Substitutions in a nanobody directed at a UPF0235 protein

The starting design was a 126-residue nanobody, modelled with its CDR3 lying along an exposed strand of the UPF0235 protein OMAG_001070 from Candidatus Omnitrophota. All structures and changes in binding described here came from computation, not experiment.

Target: MRIEIKVIPKSSRVLVSEENGILKVYVRDAPDKGKANKSVIELIAEKYNVSKNKVKIIRGETSRNKILEIEL

Starting nanobody: QVQLQESGGGLVAAGGSLRLSCAASGNTFRINPMGWYRQAPGKERELVASIRRSGTTAYADSVKGRFTISRDNAKNTVYLAMASLKPEDTAVYYCAASTYVFAGDEELEPSDVNYWGQGTQVTVSS

Structure prediction before any mutation:
């Protein structure tokens, strides 16, 4: 399954919210850093109730707009 | 819209046990963390325990080892098993639910809660 997300960097909170049909992923770090992507994977794994290794960033690794593949 | 309905409150002697239930109904597929807050007279509402859809739990220090939160995702129901009850556990217990998704050591805060139950009274007598 593939999903599109928008990363909101440098947030005081770390969470996923669905807003107007858009998945927004709030992280503390800048979007092009490995820590930000680690938070994205953890949050999306929690959202879909899968292991982290089932979640991969397939497009937009250094971008706020990312496409993820989730193995369900 | 989601409605939360608590049950299982009542009067119990110190050292006793109770089991609270909270059933969510309505558009529940977006609910992720659920939990229990409590409010004693004249005090602020405080987190007791929370549980994510994944089963990850958190507890207030004052209830660790005595209370257990669990959930049945198929029934959208959260439970609080309360053992070794003390008079200071006397409060109204509120079920809470959020559409936010958390990971790591992030905790559910009152401002994150989208839906509150009406509350159920727990009274622990000396």
């Amino acid at each position: 399954m593939r999903i599109e997300i928008k990363v909101i960097p440098k947030s005081s909170r770390v969470l996923v919210s669905e807003e107007n049909g858009i998945l927004k992923v709030y992280v503390r770090d800048a979007p092009d850093k490995g820590k930000a992507n680690k938070s994205v994977i953890e949050l999306i794994a929690e959202k879909y109730n899968v292991s982290k290794n089932k979640v991969k960033i397939i497009r937009g690794e250094t971008s706020r707009n990312k496409i993820l593949e989730i193995e369900l | 819209q989601v409605q939360l309905q608590e049950s299982g409150g009542g009067l119990v002697a110190a050292g006793g046990s109770l089991r609270l239930s909270c059933a969510a109904s309505g558009n529940t597929f977006r609910i992720n963390p659920m939990g229990w807050y409590r409010q004693a007279p004249g005090k602020e509402r405080e987190l007791v325990a929370s549980i994510r859809r994944s089963g990850t739990t958190a507890y207030a220090d004052s209830v660790k080892g005595r209370f257990t939160i669990s959930r049945d995702n198929a029934k959208n129901t959260v439970y609080l098993a309360m053992a070794s009850l003390k008079p200071e556990d006397t409060a109204v217990y509120y079920c809470a639910a959020s559409t936010y998704v958390f990971a790591g050591d992030e905790e559910l805060e009152p401002s994150d809660v989208n839906y509150w139950g009406q509350g159920t009274q727990v009274t622990v007598s000396s």

Numbering is sequential along each chain, not by an antibody scheme. In CDR3, Val101 hydrogen-bonded backbone to backbone with target Val16, while Tyr100 and Phe102 lay over target Leu15. The binder's Glu106, Glu109 and Asp112 formed salt bridges with target Arg13, and Glu106 also reached target Arg28. From CDR2, Arg52 and Ser54 met Glu46 on a neighboring target helix. Each variant was built on, and compared with, the best design so far, the incumbent.

1. Tyr100Lys replaced a CDR3 ring that rested on target Leu15 and Ser17. For this variant, binding was predicted to improve, and it became the incumbent. Lysine kept those contacts, while binder Glu106 gained hydrogen bonding to the target's Val14 backbone and the Glu107 backbone bonded to target Arg13. A slender, flexible side chain may have let the loop settle better.

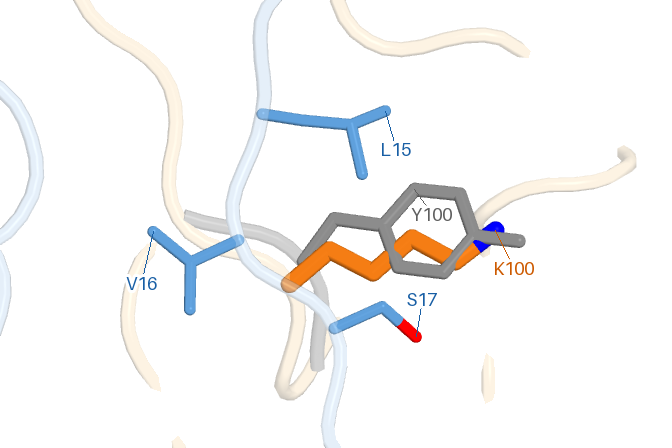
Tyr100Lys beside Leu15, Val16 and Ser17, with the old side chain gray, the new one orange and target residues blue. In every panel, a dashed line is a polar contact in that particular model; the discussion ignores those that don't recur across predictions.

2. Glu107Pro+Glu109Pro+Asn114Asp altered the later part of CDR3, where both glutamates engaged target Arg13 and Asn114 made no lasting contact. With these present, the modelled hold loosened. None of the new residues engaged the target, and binder Lys100 lost its packing. The prolines plausibly forced an unsuitable loop shape.

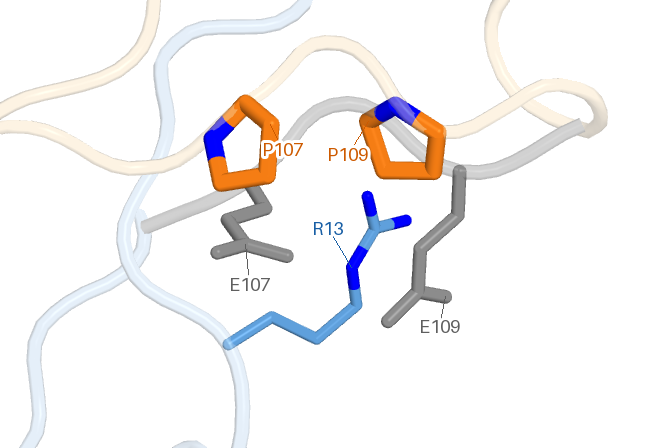
Glu107Pro and Glu109Pro near target Arg13.

3. Asn32His+Phe102Leu changed a CDR1 residue that grazed target Glu46 and a CDR3 ring on target Leu15. In silico this looked like an upgrade, and both were carried forward. His32 packed against target Lys47, and Leu102 stayed on Leu15. Binder Ala103 gained backbone pairing with target Val14, and Asp105 a salt bridge to target Arg28, although CDR2 lost contacts with Glu46. The extended pairing probably helped, but neither substitution could be credited alone.

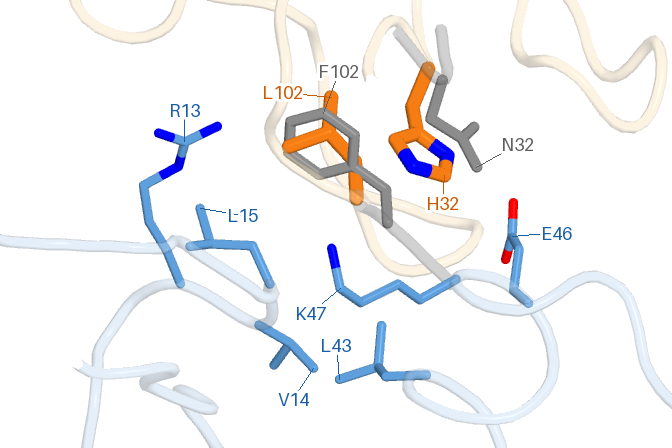
Asn32His and Phe102Leu with target Leu15, Glu46 and Lys47.

4. Val101Tyr+Ala103His+Glu106Ile changed the residues paired with target Val16 and Val14, and the glutamate bridging target Arg13 and Arg28. Once these were applied, binding was expected to weaken. Backbone pairing survived and both rings hydrogen-bonded to target Glu46, but Ile106 merely leaned on Arg13, and binder His32 left Lys47. Losing the glutamate's polar contacts may have outweighed the gains.

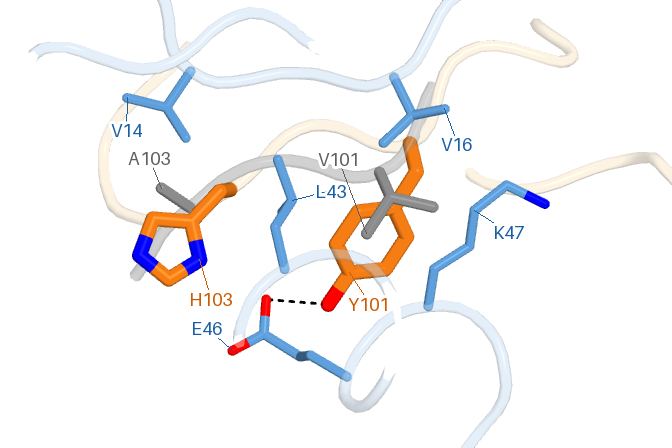
Val101Tyr and Ala103His with target Val14, Val16, Leu43 and Glu46.

5. Lys100Ala shortened a side chain that lay on target Leu15 and Ser17, near the like charge of target Arg13. Against the incumbent, the prediction was worse. Alanine hardly reached the strand, and binder Asp105 lost its bridge to Arg28. The lysine's packing was apparently worth any repulsion.

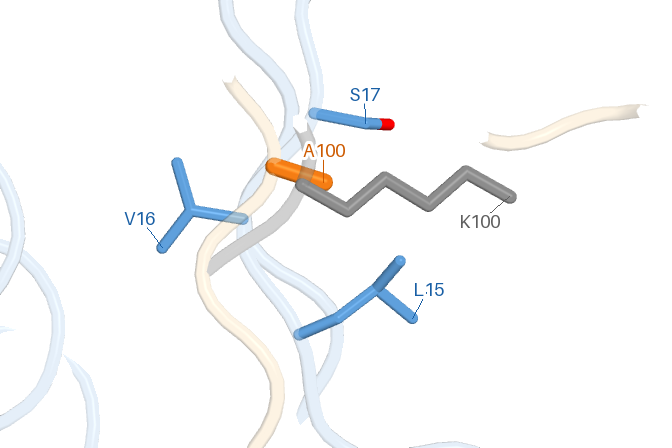
Lys100Ala beside target Leu15, Val16 and Ser17.

6. Leu102Met changed the side chain resting on target Leu15. Relative to the incumbent, it made a poorer predicted binder. Methionine only brushed Leu15 and its neighbors, suggesting that shape mattered here as well as hydrophobicity.

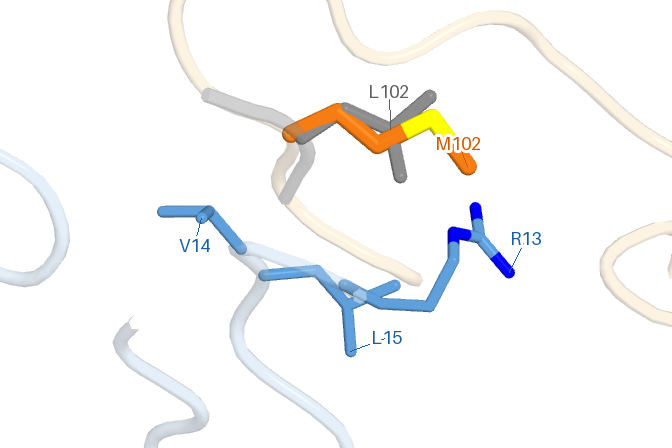
Leu102Met near target Arg13, Val14 and Leu15.

7. Lys100Ile+Glu109Leu replaced the lysine on the target strand and a glutamate salt-bridged to target Arg13. For this pair, computed binding deteriorated sharply. Leu109 still packed on Arg13, but Ile100 scarcely met the strand. Binder Ala103 shifted from target Val14 to Leu43, and Asp105 released Arg28, so the loop seemed to have slipped.

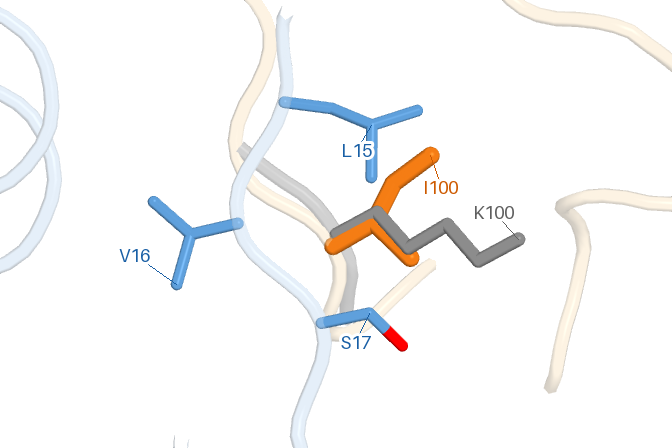
Lys100Ile beside target Leu15, Val16 and Ser17.

8. Lys100Ile came next alone, again replacing the lysine on target Leu15 and Ser17. With it in place, the predicted grip loosened greatly. The same pairing with Val14 and bridge to Arg28 disappeared, so this substitution sufficed for the damage. A side chain branching next to the backbone probably could not lie along the strand as lysine did.

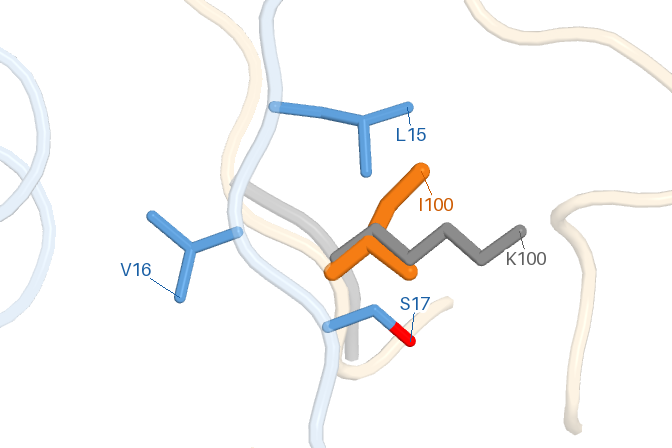
The single substitution Lys100Ile with target Leu15, Val16 and Ser17.

9. Asp105Ser+Asp112Asn neutralized CDR3 aspartates that bridged to target Arg28 and Arg13, respectively. In the model this was a major downgrade, and no reliable pose emerged. The arginine patch probably needed acidic partners, though the two losses could not be separated.

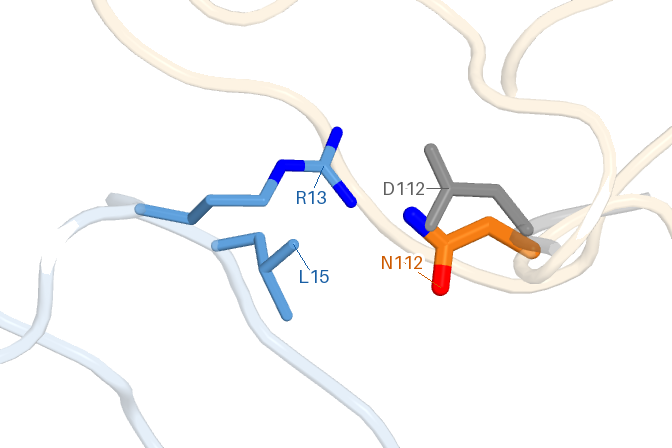
Asp112Asn, superposed on the earlier design's pose, with target Arg13 and Leu15.

10. Lys100His+Glu106Tyr exchanged the lysine on Leu15 and Ser17 and the glutamate that held target Arg13, Val14 and Arg28. Binding was expected to weaken severely, and the binder could not be placed with confidence. Tyrosine cannot form the glutamate's salt bridges, although histidine may have shared the blame.

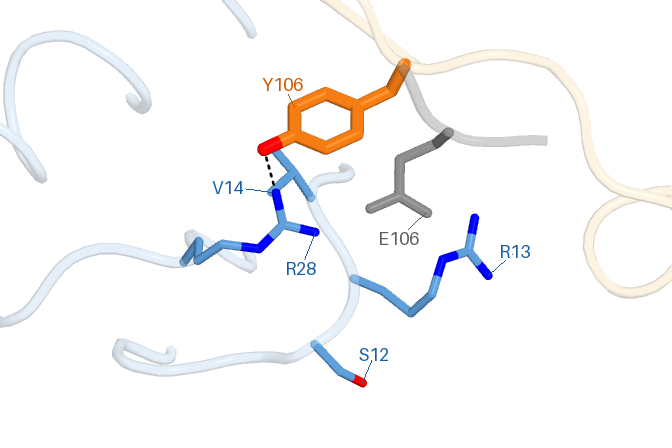
Glu106Tyr among target Ser12, Arg13, Val14 and Arg28.

11. Val101Leu+Leu102Tyr enlarged the valine nestled among target Val16, Glu46 and Lys47, and the leucine on Leu15. The computed result fell far below the incumbent, with no dependable arrangement to inspect. Extra bulk may have hindered backbone pairing.

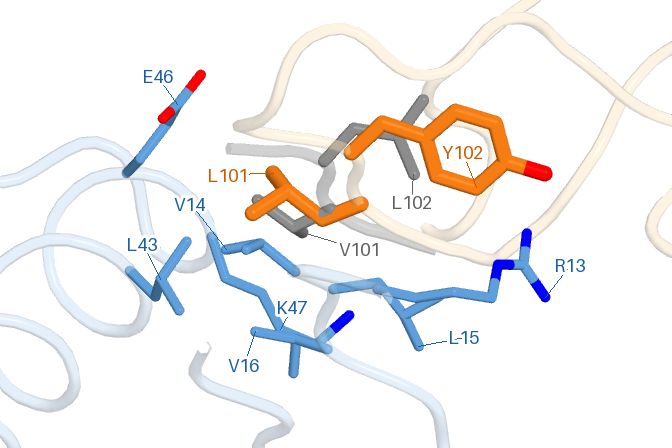
Val101Leu and Leu102Tyr with target Leu15, Val16, Glu46 and Lys47.

12. Leu102Arg put a positive charge in place of the hydrophobic contact with target Leu15. This made a much poorer predicted binder, whose position was uncertain. Arginine presumably suited neither Leu15 nor the nearby target Arg13.

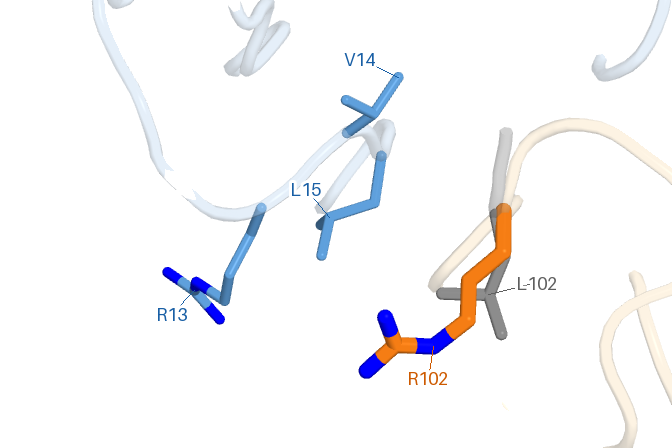
Leu102Arg near target Arg13, Val14 and Leu15.

13. Glu106Val+Asp112Ser removed acids that both bridged to target Arg13, with Glu106 also holding Arg28. Predicted binding deteriorated steeply, leaving no trustworthy pose. Again, the likely cause was lost charge complementarity.

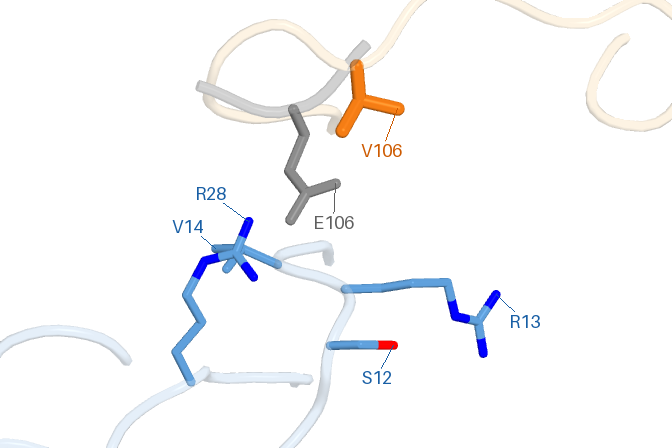
Glu106Val among target Ser12, Arg13, Val14 and Arg28.

14. Val101Ile added a carbon to the side chain lying against target Val16, Glu46 and Lys47. With isoleucine there, the modelled hold slackened. Backbone pairing and packing partners were unchanged, so the contacts did not explain the result.

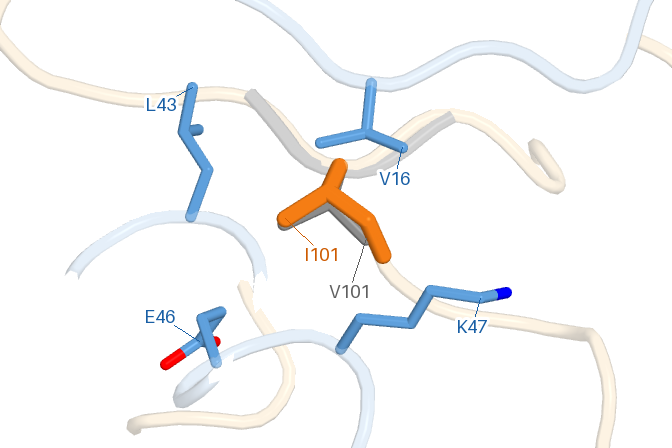
Val101Ile with target Val16, Leu43, Glu46 and Lys47.

15. Val101Lys placed a long, charged side chain at that same spot between the target's strand and helix. In silico it looked like a large step down, and no convincing complex formed. Despite target Glu46 nearby, lysine was probably too long and polar for a site lined by Val16 and Lys47.

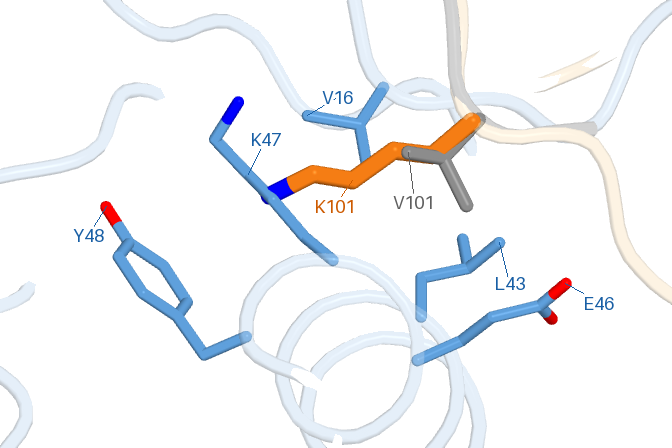
Val101Lys, overlaid on the earlier design's pose, with target Val16, Glu46, Lys47 and Tyr48.

16. Arg52Thr+Lys100Tyr+Leu102Ile changed a CDR2 arginine that skimmed target Glu46 and the CDR3 residues covering Leu15. Binding was expected to weaken drastically, and the pose was unresolved. The earlier comparison had favored lysine over tyrosine, but the starting design accommodated Tyr100, so the other substitutions probably contributed.

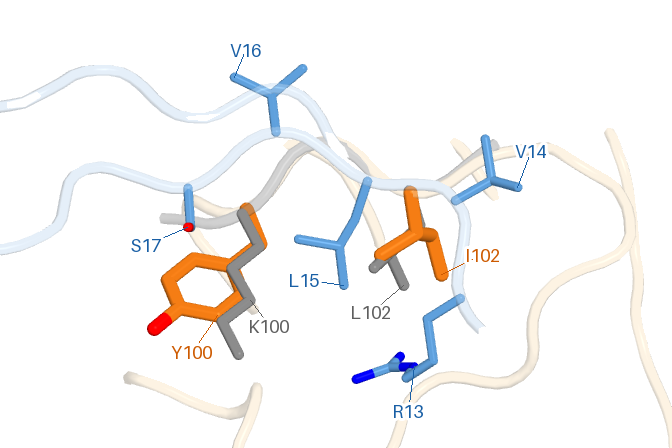
Lys100Tyr and Leu102Ile along target residues Arg13 to Ser17.

17. Lys100Phe+Val101Lys replaced the adjacent residues lying on target Leu15 and Ser17 and paired with Val16. The prediction was far worse than for the incumbent, again without a credible pose. Val101Lys had done as much alone, so little could be inferred about phenylalanine.

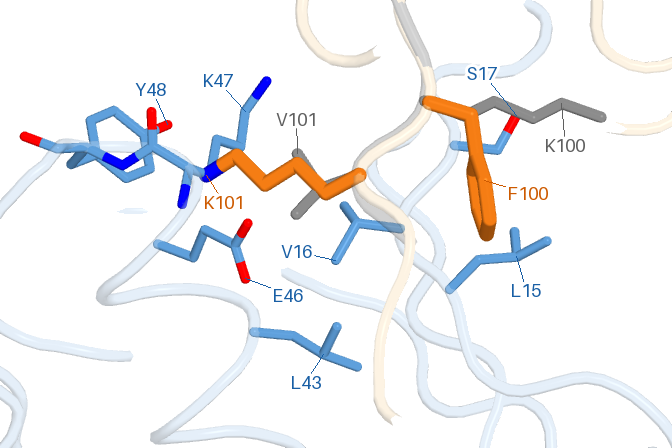
Lys100Phe and Val101Lys, placed on the earlier design's pose, with target Leu15, Val16, Ser17 and Lys47.

18. Ser54Arg+Ala58Asp+Glu109Leu changed a CDR2 serine that grazed target Glu46, a CDR2 alanine without lasting contact, and the CDR3 glutamate bridged to Arg13. Together they made a better predicted binder, and all were kept. Arg54 packed against Glu46, Asp58 stayed clear of the target, and Leu109 lay on Arg13 without the salt bridge. Arginine's reach and charge may have suited Glu46, but no substitution was isolated.

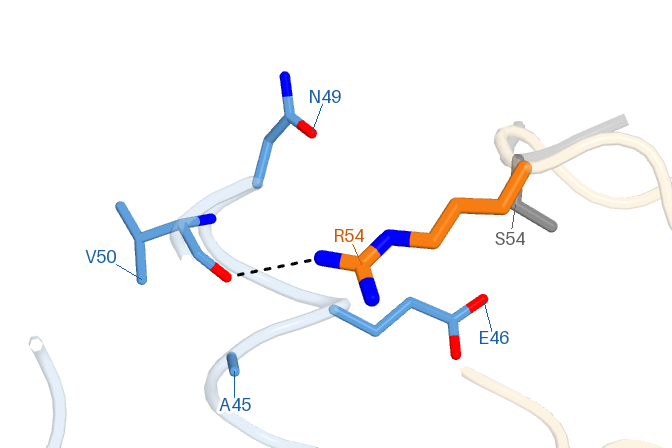
Ser54Arg near target Ala45, Glu46, Asn49 and Val50.

That variant was the best overall, predicted to bind far better than the start, with a confidently modelled interface. It carried Asn32His+Ser54Arg+Ala58Asp+Tyr100Lys+Phe102Leu+Glu109Leu.

Final nanobody: QVQLQESGGGLVAAGGSLRLSCAASGNTFRIHPMGWYRQAPGKERELVASIRRRGTTDYADSVKGRFTISRDNAKNTVYLAMASLKPEDTAVYYCAASTKVLAGDEELLPSDVNYWGQGTQVTVSS

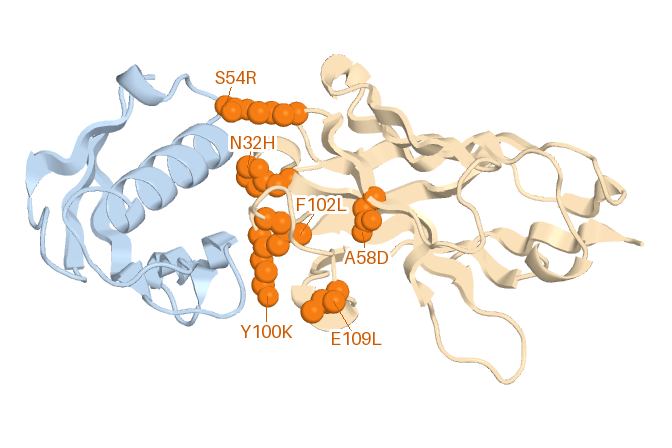
The final complex, with the target pale blue, the binder pale orange and side chains that differ from the start as orange spheres.

For this target, the predictions favored a CDR3 that pairs with the exposed strand, through binder Val101 to target Val16 and Ala103 to Val14. They preferred a long, flexible lysine at 100, a compact valine at 101, and leucine at 102 over target Leu15. The target's Arg13 and Arg28 called for acids, with Glu106 and Asp112 supplying the final salt bridges there, whereas leucine was acceptable at 109. At the rim, binder His32 met target Lys47, Arg54 met Glu46, and Arg30 bridged to Glu18, though their individual worth was untested.

The predictions argued against short or β-branched residues at 100, larger ones at 101, and methionine or arginine at 102. They also disfavored combinations that put prolines at 107 and 109 or stripped the acids from 105, 106 and 112.